Biochemist: A phenylalanine sits in a loop beside the helices of this site, on an Hpt domain-containing protein from Pannonibacter. The binder is a 65-residue minibinder.

Target: MALAADEEAAFDRDRYGPTPPVRRAQLAEATFGNRDLEQEVLRLFLTQSQTLVCRLGDVEAAPERADLVHTLKGSARAIGADRLAGVCETVEAELRAGEAPAMLTLVSLVEEAQDYIRRVLLA

Starting binder: SMSEEDLAYEEGSKAFARLGKEALERLSDEKFREVMKEVFEMMMEAEESMEEILEKFEEMIEEAA

Predicted complex (target, then binder):
């Protein structure tokens, strides 16, 4: 197999690693093979995740931030973004425990997922 | 170990799959997409519990069928 010779596959691996931000097979299963529904769900995630991140920047109290992160966890699970959902779970727990939340990591993973989704939708 | 909330999410995912298959079998393609889009919107907004969302999902299937 000439994986190293496939420039497109190597570029995606460099950018996202061997596990993409969204598990496309899981999303296809959750949308029952309906391609139009899959695209609509991905667009919904782009809008909702951006809204939640903006609200996270506006809200200071930890319990309220934890609620927003909890909502983001649900959105991530809905599209098969398991790494993001895992970080959301961790950040939610940190916020509720009064610990320093890994917020920069969370925001970075949201942006990674959003960038990946935009590429999928353009293809 | 998983939290009680995480266990409820896993049980809800099984029910979602069952209801989605029911919707696929009973609804036209257009109605299926409309119902499913609304269910995903409710899940992402997270204003209601998964149990409440699944109850509404079932009601929407019956109404659209």
């Amino acid at each position: 197999m000439a994986l190293a010779a496939d420039e497109e596959a190597a570029f995606d691996r460099d950018r996202y690693g061997p596990t993409p931000p969204v598990r496309r097979a899981q999303l296809a299963e959750a949308t029952f093979g309906n391609r139009d529904l899959e695209q609509e769900v991905l667009r919904l995630f782009l809008t909702q995740s951006q809204t939640l991140v903006c609200r996270l920047g506006d809200v200071e109290a930890a319990p309220e931030r934890a609620d927003l992160v909890h909502t983001l966890k649900g959105s991530a699970r809905a599209i098969g973004a398991d790494r993001l959902a895992g970080v959301c779970e961790t950040v939610e727990a940190e916020l509720r425990a009064g610990e320093a939340p890994a917020m920069l990591t969370l925001v970075s993973l949201v942006e990674e997922a959003q960038d990946y989704i935009r590429r999928v939708l353009l293809a | 170990s998983m939290s009680e909330e995480d266990l409820a999410y896993e049980e809800g995912s099984k029910a979602f799959a069952r209801l989605g298959k029911e919707a696929l079998e009973r609804l036209s393609d257009e109605k299926f997409r409309e119902v499913m889009k609304e269910v995903f919107e409710m899940m992402m907004e997270a204003e209601e519990s998964m149990e409440e969302i699944l109850e509404k999902f079932e009601e929407m299937i019956e109404e659209a069928a």

How do they meet?

Structural biologist: That residue is target F32, met by binder F16 in helix 1 and binder F32 and M36 in helix 2. Helix 2 continues across target L37, V41, L44 and A78. Every structure and outcome here is computed, not measured.

Biochemist: Take binder mutations D6E, A17L and G20L, in helix 1. D6 forms a salt bridge with target R77; the others graze target F32.

Structural biologist: This mutant ranks far below the starting design, our incumbent. It has no reliable placement, so contacts cannot explain why. The two leucines might crowd the target's loop.

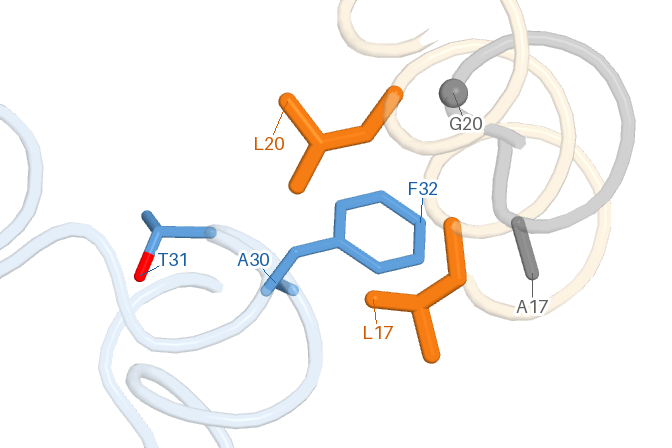
G20L and A17L near target A30, T31 and F32, with old side chains gray, new ones orange and target residues blue. Here and below, any dashes link polar atoms that lie close in one sampled model; the text goes by what most predictions agree on, which may be fewer bonds.

Biochemist: What about D6R with F40Y? D6 pairs with target R77, while F40, in helix 2, lies against target A30, T31, V41 and A78.

Structural biologist: It ranks about level, so the incumbent stays. Y40 keeps most of that packing and hydrogen-bonds to the backbone of target A30. R6 loses the salt bridge. Either both changes matter little or they cancel.

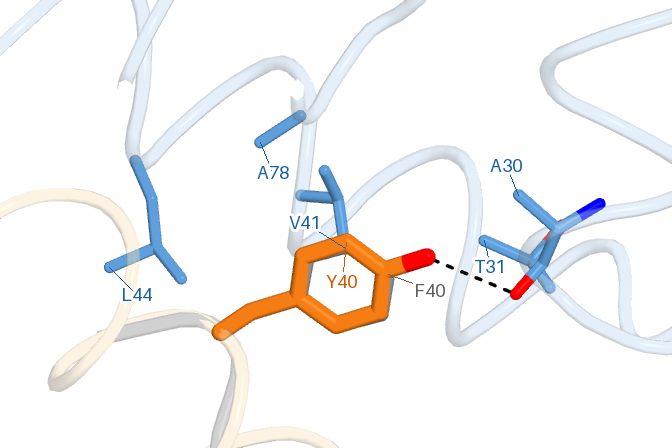
F40Y among target A30, T31, V41, L44 and A78.

Biochemist: And Y9F, K21G and E41P? Y9 rests on target R77, K21 brushes target F32, and E41 meets target L44.

Structural biologist: Predicted binding is much weaker, although all three positions keep their contacts. Proline lacks a backbone amide hydrogen and glycine is flexible, so the helices may be destabilized.

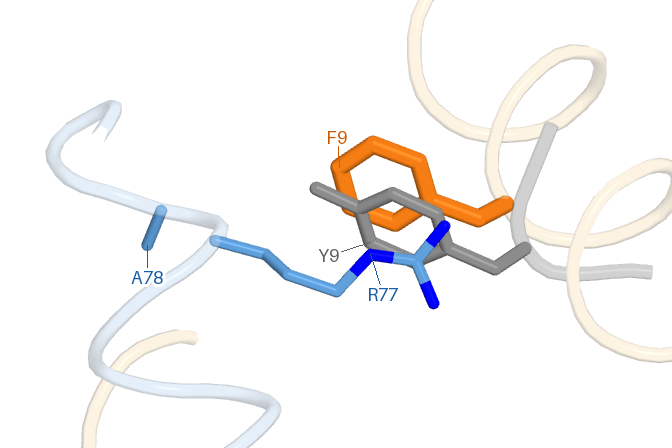
Y9F beside target R77 and A78.

Biochemist: How do D6Q, R33N and A46T fare? D6 pairs with target R77, and R33 with target E40 while touching target N34 and D36. Loop residue A46 meets target T71.

Structural biologist: They rank far lower. N33 hydrogen-bonds to target N34, but both salt bridges disappear and T46 scarcely reaches target T71. Losing a positive charge beside acidic residues may contribute.

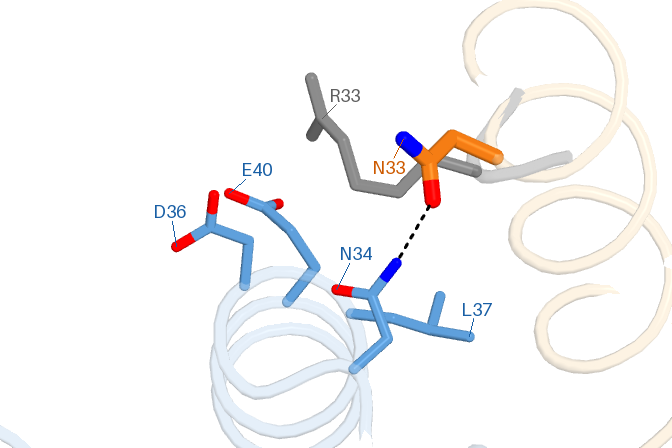
R33N near target N34, D36, L37 and E40.

Biochemist: Consider F16H, D29E and E48G. Only F16 has steady contacts, with target A30 and F32.

Structural biologist: The ranking hardly moves. H16 just grazes target A30, while binder L24 gains contact with target F32, perhaps compensating. The incumbent stands.

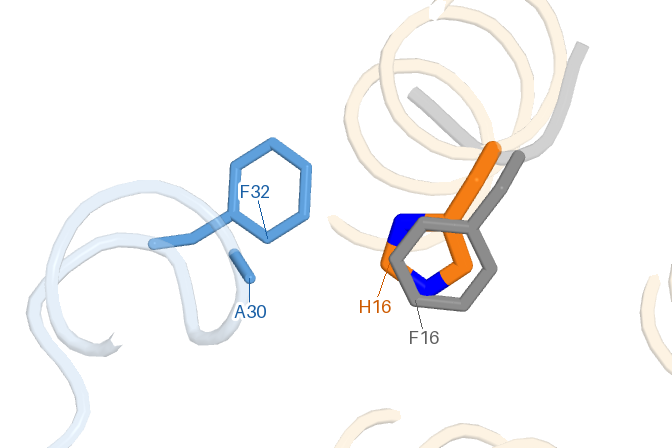
F16H beside target A30 and F32.

Biochemist: What of G12S, K37Y and M44I? G12 has no steady partner, and K37 skims target L37 and E40. M44, in helix 2, contacts target V41, L44, F45, S75 and A78.

Structural biologist: This mutant ranks higher and becomes the incumbent. Y37 lies against target E40 and L44. I44 meets target V41, L44, Q48 and I79, keeping a backbone hydrogen bond to target S75. S12 makes no steady contact. The ring and the branched side chain probably suit this largely nonpolar surface, though neither is tested alone.

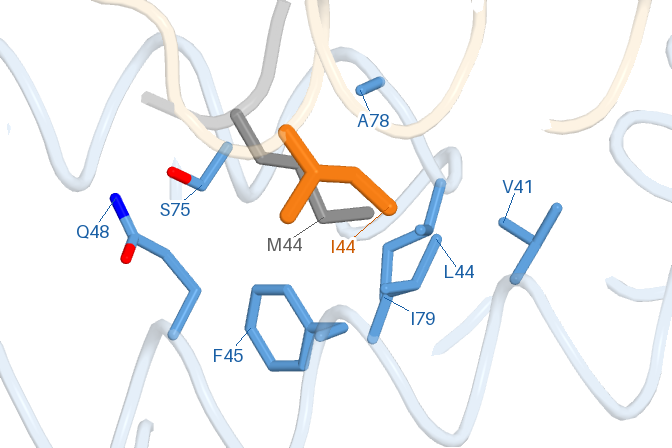
M44I among target V41, L44, F45, Q48, S75, A78 and I79.

Biochemist: From there, E5S, L24P and Y37W? E5 now forms salt bridges with target K73 and R77, L24 touches target F32, and Y37 covers target E40 and L44.

Structural biologist: It is predicted to bind far more weakly. W37 adds target L37 and V41, and P24 retains its contact, but S5 loses both bridges. Proline distorting helix 1 is a plausible cause, so tryptophan cannot be judged separately.

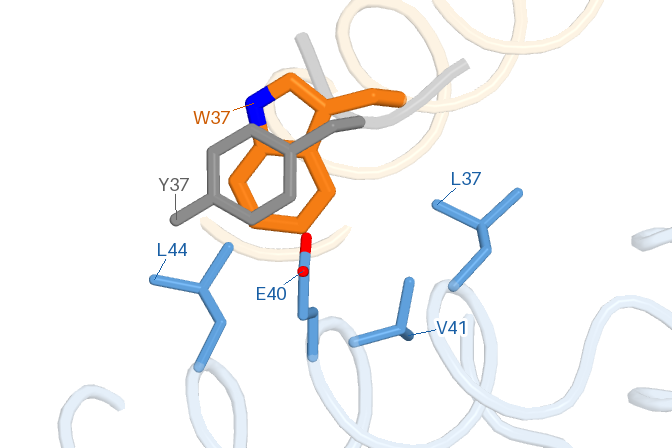
Y37W against target L37, E40, V41 and L44.

Biochemist: Suppose we take D6E and Y37F, where D6 pairs with target R77 and Y37 covers target E40 and L44.

Structural biologist: That is roughly a tie, and neither is kept. E6 loses the bridge; F37 holds both contacts and adds target L37. This suggests the ring matters more than its hydroxyl.

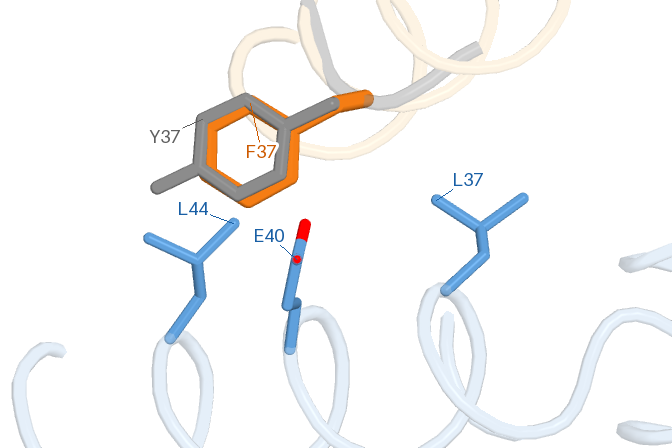
Y37F against target L37, E40 and L44.

Biochemist: What happens with Y9E, F32L and F40A? Y9 touches target R77, binder F32 meets target F32, and F40 contacts target A30, T31 and V41.

Structural biologist: The mutant ranks far lower, with no dependable bound arrangement. Removing three rings probably strips away too much packing, but their shares are unknown.

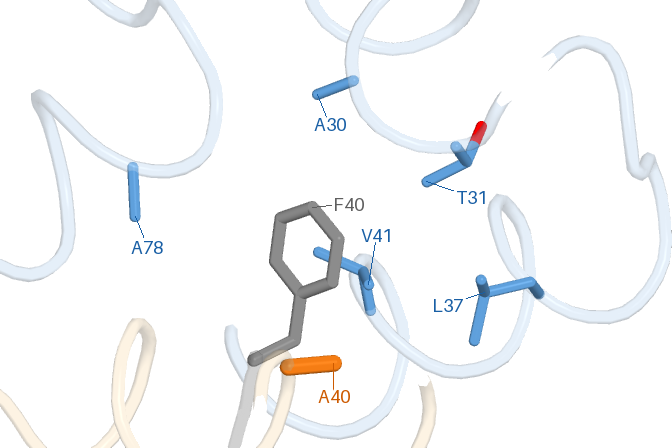
F40A near target A30, T31, L37, V41 and A78.

Biochemist: And Y9K with A17Y, in helix 1? Y9 rests on target R77, and A17 hardly reaches target F32.

Structural biologist: It is predicted to bind more tightly, and both mutations join the incumbent. Y17 settles against target E29 and A30. K9 sits near the like-charged target R77, and binder D6 loses its salt bridge, so the new ring seems the likelier source of the gain.

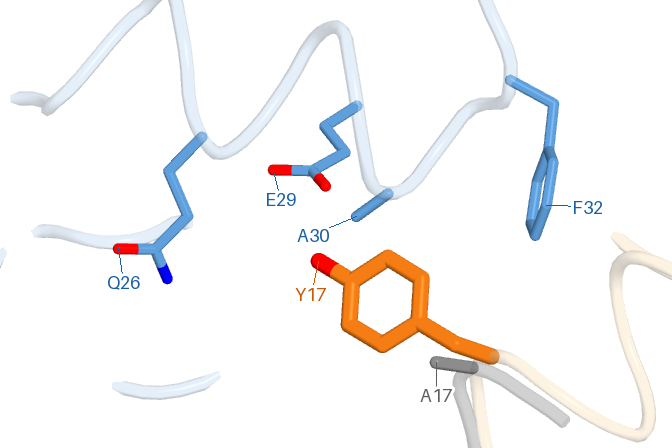
A17Y near target Q26, E29, A30 and F32.

Biochemist: How about E11D and L24H? E11 has no steady contact, and L24 now only brushes target F32.

Structural biologist: That ranks lower. Binder H24 and K21 press against target F32, while binder M36 loses it. More polar neighbors may suit that ring poorly, and aspartate is a weaker helix former than glutamate.

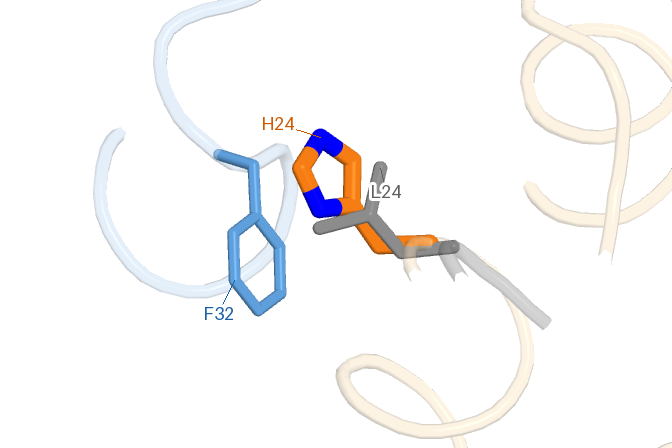
L24H beside target F32.

Biochemist: Then K14E and M43I? K14 lacks a steady partner; M43, in helix 2, lies on target A78.

Structural biologist: Binding is predicted to be weaker. I43 scarcely reaches target A78, and binder I44 and A46 lose target I79 and G74, respectively. A shorter, branched side chain may fit less well than flexible methionine.

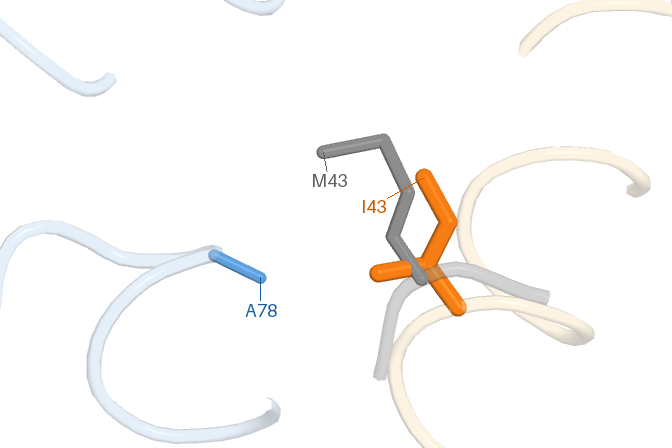
M43I beside target A78.

Biochemist: What about R33K and A46G? R33 now only skims target N34, D36, L37 and E40, while A46 touches target T71 and G74.

Structural biologist: The rank is essentially unchanged, and the incumbent stays. K33 touches target N34 and forms a salt bridge with target D36. That may offset looser packing at binder positions 43, 44 and 46.

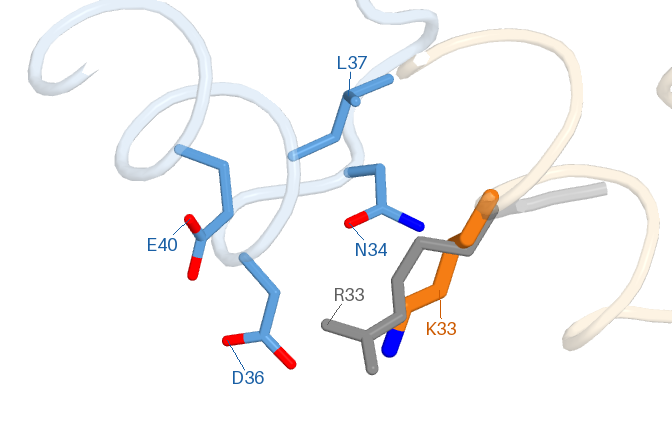
R33K near target N34, D36, L37 and E40.

Biochemist: Take F16P, D29E and A46G. F16 contacts target A30, D29 has no steady partner, and A46 meets target T71 and G74.

Structural biologist: This one ranks lower. Both P16 and binder Y17 lose target A30. Since the other two mutations appeared in mutants that tied, proline disturbing helix 1 is the leading suspect.

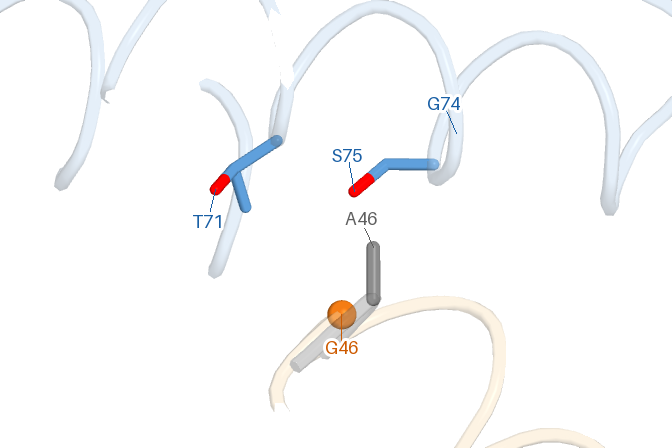
A46G near target T71, G74 and S75.

Biochemist: And E41K with E48L? E41 leans on target L44; loop residue E48 has no steady contact.

Structural biologist: Predicted binding is about the same, so neither carries forward. K41 still meets target L44, and L48 finds no partner. Position 41 probably packs through its side-chain carbons, whatever the charge.

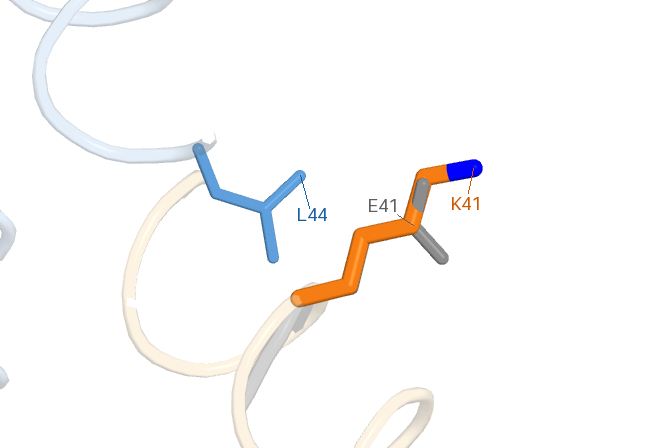
E41K beside target L44.

Biochemist: How do Y17K, M43I and E45Q compare? Y17 covers target E29 and A30, M43 touches target A78, and E45 has a backbone hydrogen bond to target Q48.

Structural biologist: They rank below the incumbent. K17 trades ring packing for a salt bridge with target E29, and Q45 keeps the hydrogen bond. I43 again makes little contact, so the loss cannot be assigned to lysine alone.

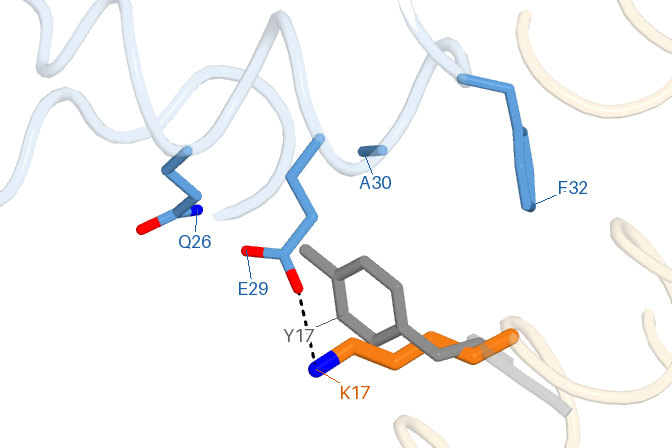
Y17K near target Q26, E29, A30 and F32.

Biochemist: Consider F16P, Y17A and A46G. The two rings share target A30, Y17 also meets target E29, and A46 touches target T71 and G74.

Structural biologist: Far weaker binding is predicted, and the placement is uncertain. The drop exceeds that of the earlier mutant with F16P and A46G, which suggests Y17 helps anchor helix 1.

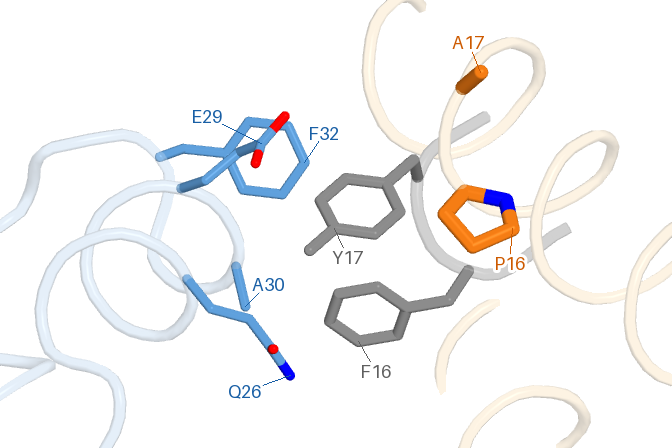
Y17A and F16P, laid onto the incumbent's pose, near target Q26, E29, A30 and F32.

Biochemist: What of M36V, Y37I and E41I? M36 contacts target F32 and L37, Y37 covers target E40 and L44, and E41 also meets target L44.

Structural biologist: The mutant ranks lower. I37 and I41 keep those contacts, but V36 no longer reaches target F32, and binder E45 loses its hydrogen bond. Shorter reach and three beta-branched residues in one helix could both hurt.

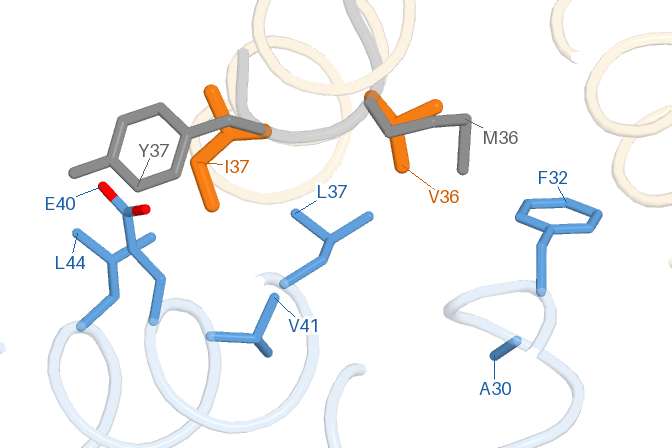
Y37I and M36V near target F32, L37, E40, V41 and L44.

Biochemist: And R33K, E45G and A46I? R33 skims the region around target D36, E45 hydrogen-bonds to target Q48, and A46 touches target T71 and G74.

Structural biologist: It is predicted to bind more weakly. K33 again pairs with target D36, but G45 loses the hydrogen bond and I46 has no steady contact. Because R33K was tolerated before, flexibility at 45 or bulk at 46 is the likelier cause.

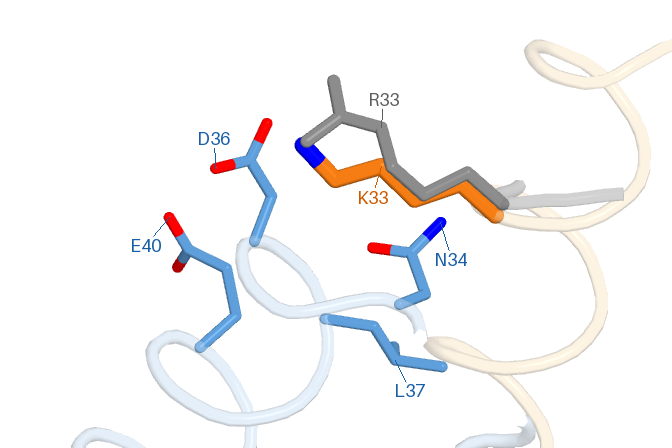
R33K beside target N34, D36, L37 and E40.

Biochemist: Which design is best overall?

Structural biologist: The incumbent carrying Y9K, G12S, A17Y, K37Y and M44I. It ranks far higher than the start, with a confidently predicted interface.

Final binder: SMSEEDLAKEESSKAFYRLGKEALERLSDEKFREVMYEVFEMMIEAEESMEEILEKFEEMIEEAA

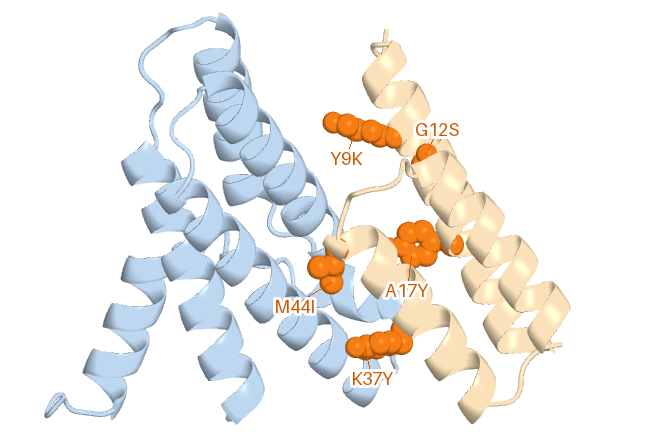
The final complex, with the target pale blue, the binder pale orange and side chains that differ from the start as orange spheres.

Biochemist: So what does this target want from a binder?

Structural biologist: The predictions favor a broad nonpolar face on helix 2. Binder F32 and a long M36 meet target F32, tyrosine or phenylalanine at 37 covers target E40 and L44, and a ring at 40 lies against target T31 and V41. Methionine at 43 reaches target A78, and isoleucine at 44 fits by target V41, L44 and I79, with backbone hydrogen bonds to target Q48 and S75. On helix 1, they favor tyrosine at 17, against target E29 and A30.

Charge seems to matter little at binder positions 6 and 41, though a positive residue may suit 33. The predictions argue against helical prolines, stripping out interface rings, shortening 36 or 43, and enlarging 46. Since every mutant combines mutations, each preference remains an inference.